Client: The target is a core-binding (CB) domain-containing protein from Eubacteriales: MTKEEVLSKLMFDVELKGLSKNTKDEYYSRVKSYQNHYNKPATELGEEDIREFLRYLTTEKKLASASVNTYNSALRFLYGVTLNIKLNLRQIPRHRKQRKFPDI

The starting minibinder is: MKSLEERKKELKEKMQEFLEENGLEEFNEEVEFEFWIKALDYMGDVLAENPDLDRDKFLDEMFNKLDDAEDKAIEEYEKKQ

Consultant: Every structure and binding change here is a computational prediction, not an observation.

Client: What does p.Asp67Gln do? Binder Asp67, in helix 3, forms salt bridges with target Arg94 and Arg96.

Consultant: Computed binding holds about level, so the starting design remains the parent. Gln67 loses both bridges but touches Arg96 and hydrogen-bonds to target His95's backbone, while binder Glu32 pairs with target Arg76. These gains may compensate.

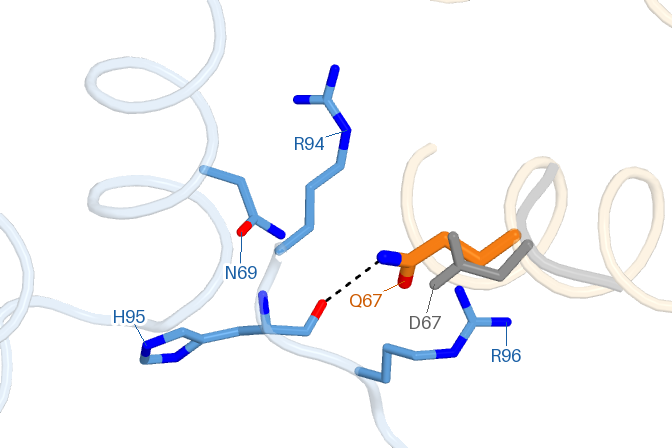
p.Asp67Gln near target Arg94, His95 and Arg96, with the old side chain gray, the new orange and target residues blue. Throughout, dashed lines are the polar contacts of just the one model drawn; the discussion ignores those that don't recur across predictions.

Client: And p.Asp71Asn? This aspartate pairs with target Arg96 and Arg99.

Consultant: Computed binding goes down. Asn71 has no lasting partner, although binder Asp68 picks up Arg99. Asparagine is similar in size but neutral, so charge probably matters here.

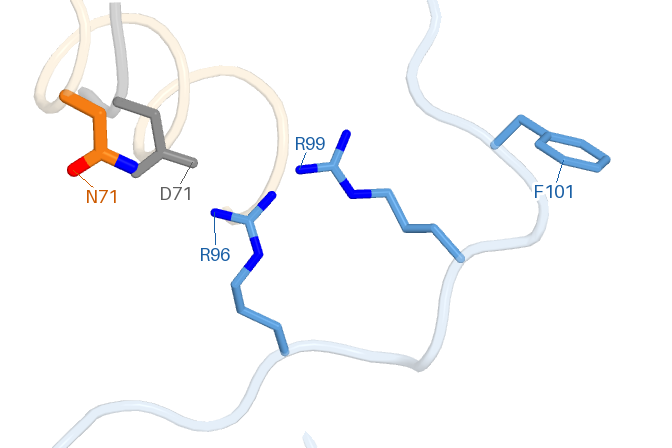
p.Asp71Asn near target Arg96 and Arg99.

Client: In helix 2, binder Asp41 touches target Leu19 and hydrogen-bonds to Ser20 and Thr23. What about p.Asp41Ser?

Consultant: Computed binding goes down sharply, and the binder cannot be placed reliably. Serine is probably too short to replace a carboxylate that engages both hydroxyls and Ser20's backbone.

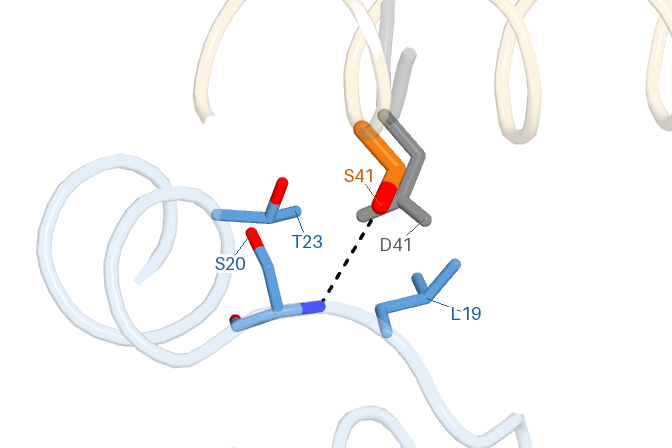
p.Asp41Ser near target Leu19, Ser20 and Thr23.

Client: Next come p.Arg55Tyr, p.Asp56Ser and p.Asp67Ser together. Binder Arg55 pairs with target Glu26 near Arg30, binder Asp56 hydrogen-bonds to target Ser67, and binder Asp67 bridges its two arginines.

Consultant: Computed binding goes down. Tyr55 hydrogen-bonds to Glu26, Ser56 only grazes the target, and binder Ser67 rests against target Arg96. Losing salt bridges plausibly contributes, though binder Asp68 gains one with Arg96.

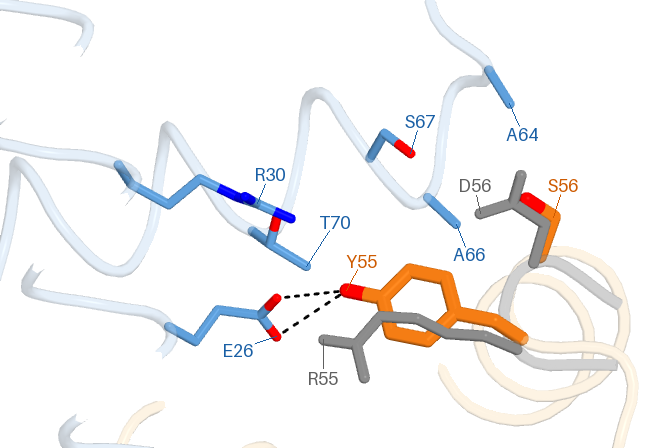
p.Arg55Tyr and p.Asp56Ser near target Glu26, Arg30 and Ser67.

Client: What of p.Trp36Glu, p.Asp41Val and p.Phe63Lys? The tryptophan lies against target Arg94, the aspartate holds Ser20 and Thr23, and the phenylalanine covers Ala66 and Asn69.

Consultant: Computed binding goes down steeply, leaving no trustworthy arrangement. Valine cannot make the aspartate's side-chain hydrogen bonds, and exchanging two aromatic rings for charges may add to the cost.

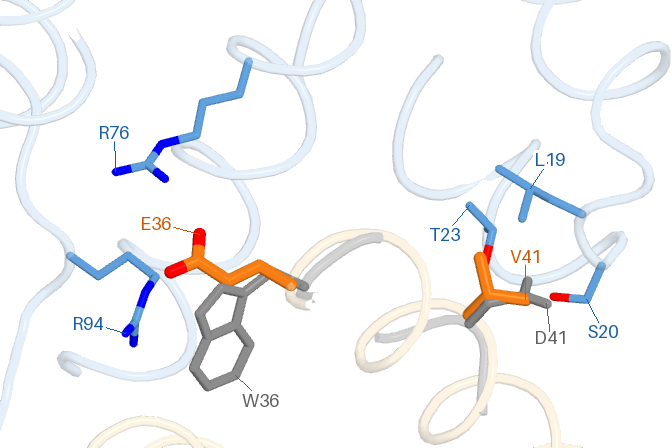
p.Asp41Val and p.Trp36Glu overlaid on the parent's pose, near target Ser20, Thr23 and Arg94.

Client: And p.Glu29Thr, p.Asp67Asn and p.Asp71Ile? The glutamate touches target Leu89, while the aspartates engage Arg94, Arg96 and Arg99.

Consultant: Computed binding goes down a long way, and the contacts are uncertain. Removing two negative charges facing an arginine-rich loop is a likely cause.

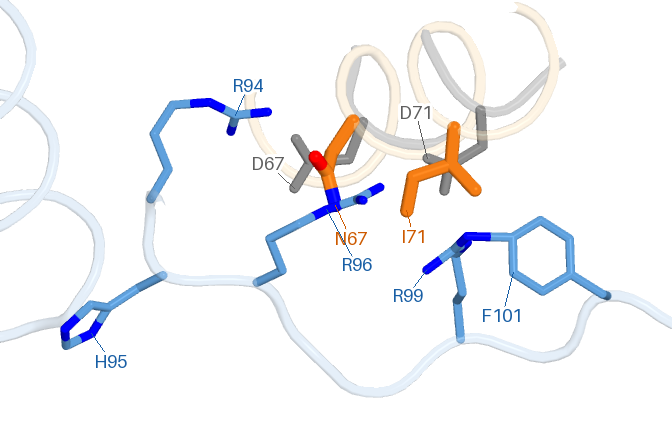
p.Asp67Asn and p.Asp71Ile overlaid on the parent's pose, near target Arg94, Arg96 and Arg99.

Client: How does p.Asp56Ser fare alone, given that aspartate's hydrogen bond to target Ser67?

Consultant: Computed binding goes down. Ser56 merely brushes target Ala64 and Ala66. The missing hydrogen bond may explain this, and part of the earlier decline involving the same replacement.

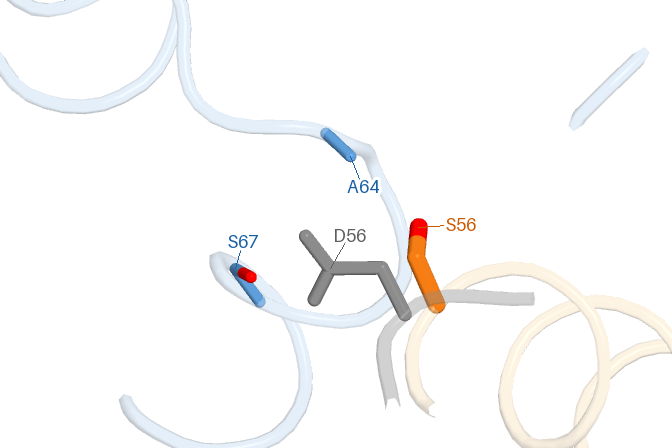
p.Asp56Ser near target Ala64 and Ser67.

Client: Binder Gly44, in helix 2, hydrogen-bonds through its backbone to target Asn22. What does p.Gly44Phe do?

Consultant: Computed binding goes up greatly, and this variant becomes the parent. Phe44 nestles against target Asn22, Thr23, Glu26, Tyr27 and Thr70. The ring probably fills space that glycine leaves empty, and replacing glycine may also steady the helix.

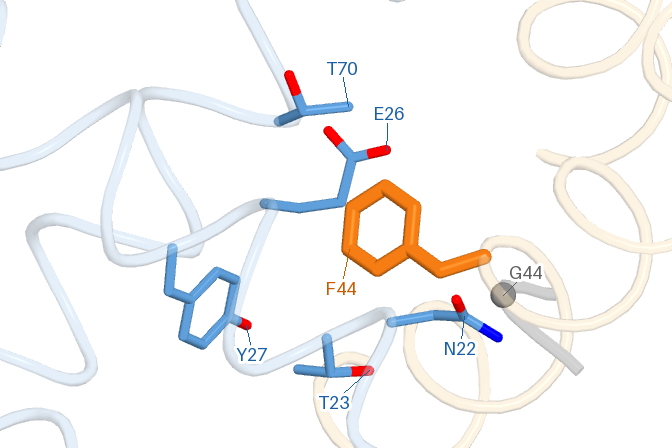
p.Gly44Phe near target Asn22, Thr23, Glu26, Tyr27 and Thr70.

Client: Now p.Trp36Phe, p.Asp56Leu and p.Leu59Ala? In this parent, the tryptophan touches target Arg94, the aspartate meets Ala64, and the leucine skims Ala66 and Thr70.

Consultant: Computed binding goes down sharply. Leu56 and Ala59 make little contact, yet Phe36 reaches target Ser73, Arg76 and Arg94, and binder Leu40 and Phe63 gain packing. The contacts do not explain so large a loss.

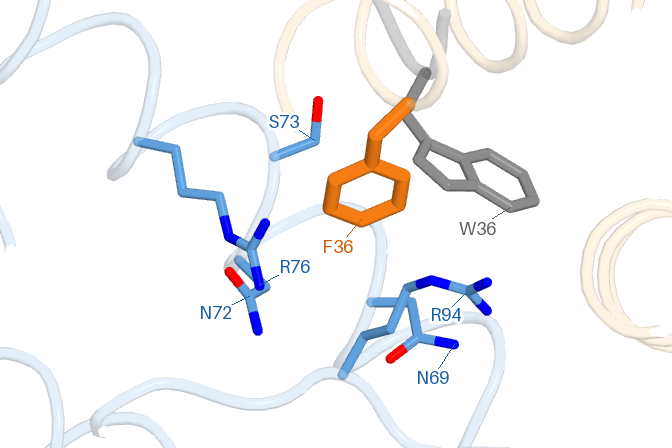
p.Trp36Phe near target Ser73, Arg76 and Arg94.

Client: What about p.Phe33Asp, p.Ile37Thr and p.Arg55Phe? The phenylalanine sits against target Arg76, Phe77 and Val81, the isoleucine against Lys17, Leu19 and Phe77, and the arginine pairs with Glu26.

Consultant: Computed binding goes down heavily, with no dependable placement. Polar side chains probably suit that greasy patch poorly, and Phe55 cannot form a salt bridge.

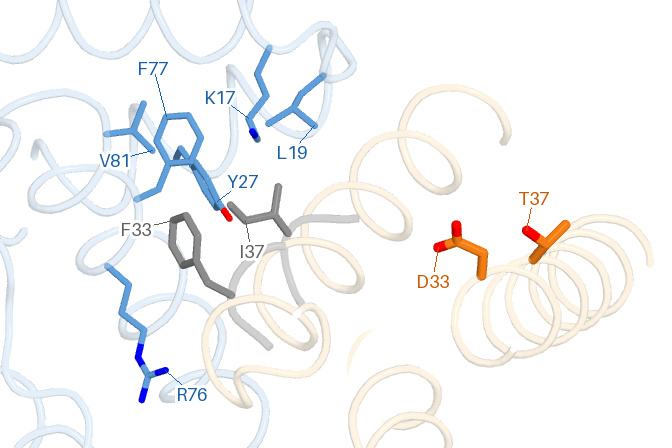
p.Phe33Asp and p.Ile37Thr overlaid on the parent's pose, near target Leu19, Phe77 and Val81.

Client: And p.Glu29Met, p.Phe33His and p.Asp56Ser? The old residues touch target Leu89, the Phe77 patch and Ala64, respectively.

Consultant: Here computed binding goes down greatly. Met29 retains Leu89, but His33 keeps only target Arg76, losing Phe77 and Val81. Reduced hydrophobic burial likely compounds the cost of Ser56, already unfavorable alone.

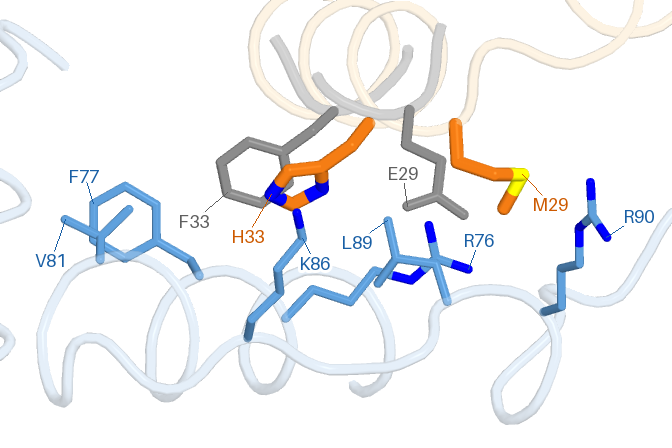
p.Phe33His and p.Glu29Met near target Arg76, Phe77, Val81 and Leu89.

Client: How about p.Ile37Trp, p.Leu59Glu and p.Glu75Gln? The isoleucine contacts target Lys17, Leu19 and Phe77, the leucine skims Ala66 and Thr70, and the glutamate grazes Arg99.

Consultant: Computed binding goes down. Trp37 adds target Val81, while Glu59 and Gln75 stay peripheral. Binder Glu34 loses its salt bridge to target Lys17, perhaps disturbed by the bulky ring, though the replacements' effects cannot be separated.

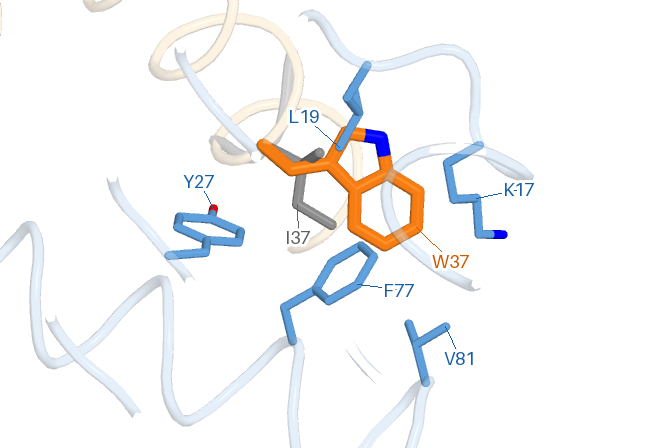
p.Ile37Trp near target Lys17, Leu19, Phe77 and Val81.

Client: Next are p.Glu29Trp, p.Leu40Asn and p.Phe44Leu. The glutamate meets target Leu89, the leucine brushes Thr23, Tyr27, Thr70 and Ser73, and the phenylalanine reaches from Asn22 across to Thr70.

Consultant: Computed binding goes down steeply. Trp29 keeps Leu89 and Asn40 makes scant contact. Leu44 holds target Asn22, Thr23 and Glu26 but loses Tyr27 and Thr70, suggesting that it fills the site less well.

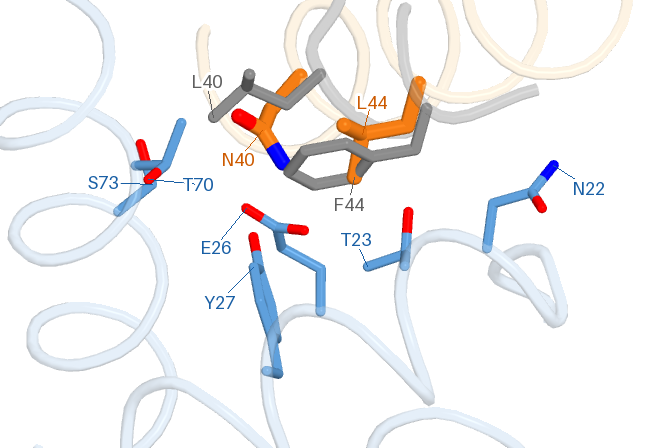
p.Phe44Leu and p.Leu40Asn near target Tyr27, Thr70 and Ser73.

Client: What happens with p.Asp45Asn, p.Ala48Leu and p.Phe63Met? The aspartate hydrogen-bonds to target Ser20 and Asn22, the alanine just reaches Asn22, and the phenylalanine covers Ala66 and Asn69.

Consultant: Computed binding goes down a long way, and no reliable complex emerges. Weaker hydrogen bonding, crowding by Leu48 or the missing ring could each contribute.

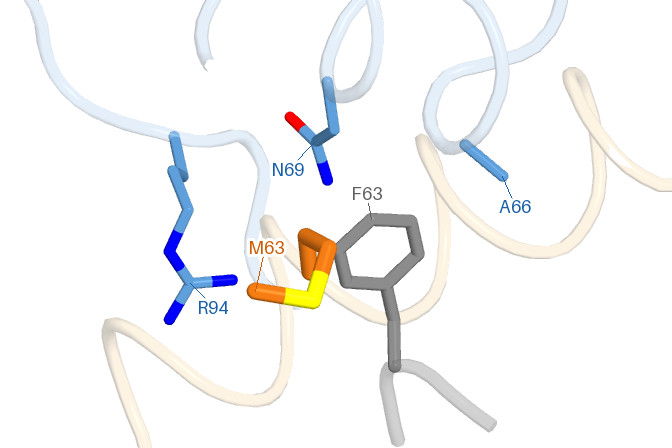
p.Phe63Met overlaid on the parent's pose, near target Ala66 and Asn69.

Client: And p.Glu29Tyr, p.Phe44Val and p.Phe63Asn? The old residues contact target Leu89, the site around Tyr27, and Ala66 with Asn69, respectively.

Consultant: Computed binding goes down sharply, leaving the binder's position unclear. Removing a ring from each interface helix probably sacrifices too much packing.

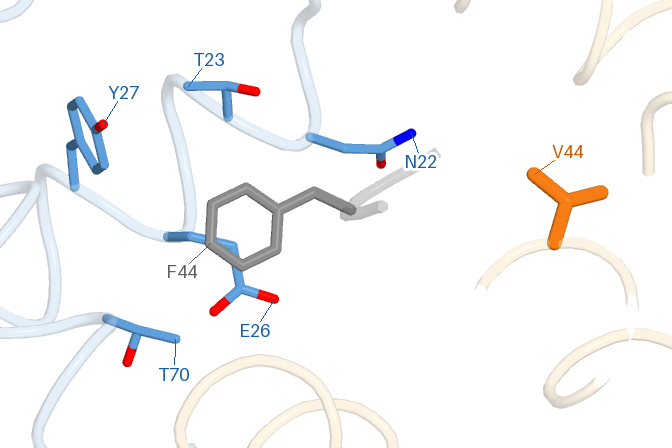
p.Phe44Val overlaid on the parent's pose, near target Asn22, Tyr27 and Thr70.

Client: What about p.Glu29Asp, p.Leu40Glu and p.Glu70Lys? Binder Glu29 touches target Leu89, binder Leu40 brushes target Ser73 and its surroundings, and binder Glu70 pairs with target Arg94.

Consultant: Computed binding goes up, making this variant the parent. Asp29 keeps Leu89, Glu40 hydrogen-bonds to Ser73, and Lys70 has no stable partner. Binder Asn64 regains target Lys97, while binder Ile37 and Phe44 lose target Phe77 and Tyr27, respectively. The new hydrogen bond may outweigh the losses, but no variant isolates it.

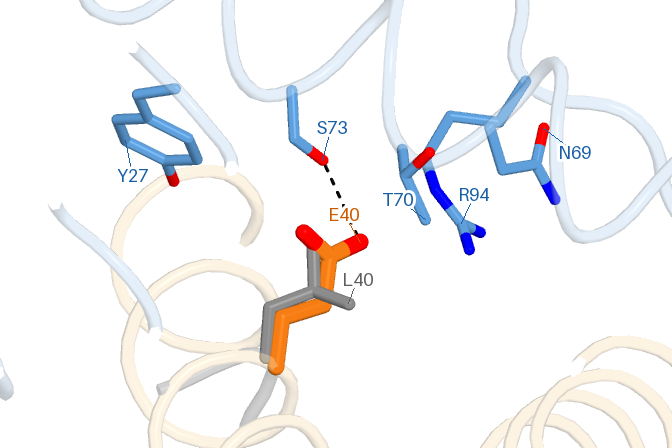
p.Leu40Glu near target Tyr27, Thr70 and Ser73.

Client: Which design is best overall?

Consultant: The one carrying p.Gly44Phe, p.Glu29Asp, p.Leu40Glu and p.Glu70Lys, with computed binding far above the start: MKSLEERKKELKEKMQEFLEENGLEEFNDEVEFEFWIKAEDYMFDVLAENPDLDRDKFLDEMFNKLDDAKDKAIEEYEKKQ

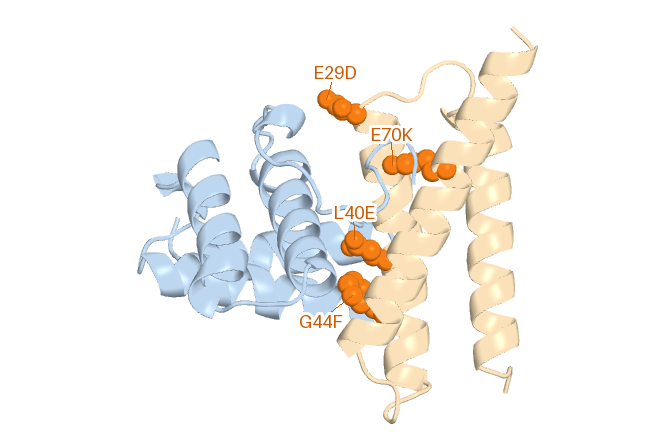
The final complex, with the target pale blue, the binder pale orange and side chains differing from the start as orange spheres.

Client: So what does this target want from a binder?

Consultant: The predictions most clearly favor phenylalanine at binder position 44, between target Thr23, Glu26 and Thr70. Single replacements also support three binder aspartates: Asp41 for target Ser20 and Thr23, Asp56 for target Ser67, and Asp71 for the arginine-rich loop.

Combined replacements give more tentative support to hydrophobic Phe33 and Ile37 facing the target's Leu19, Phe77 and Val81 patch, and to aromatic Trp36 and Phe63 on the binder. They also suggest keeping binder Glu40 and Asp45 for hydrogen bonds and Arg55 for its salt bridge. Binder positions 29, 67 and 70 tolerate some change.

The predictions argue against shortening or neutralizing the key aspartates, putting polar groups on the hydrophobic patch, or shrinking the rings. Extra contacts alone do not guarantee that computed binding goes up.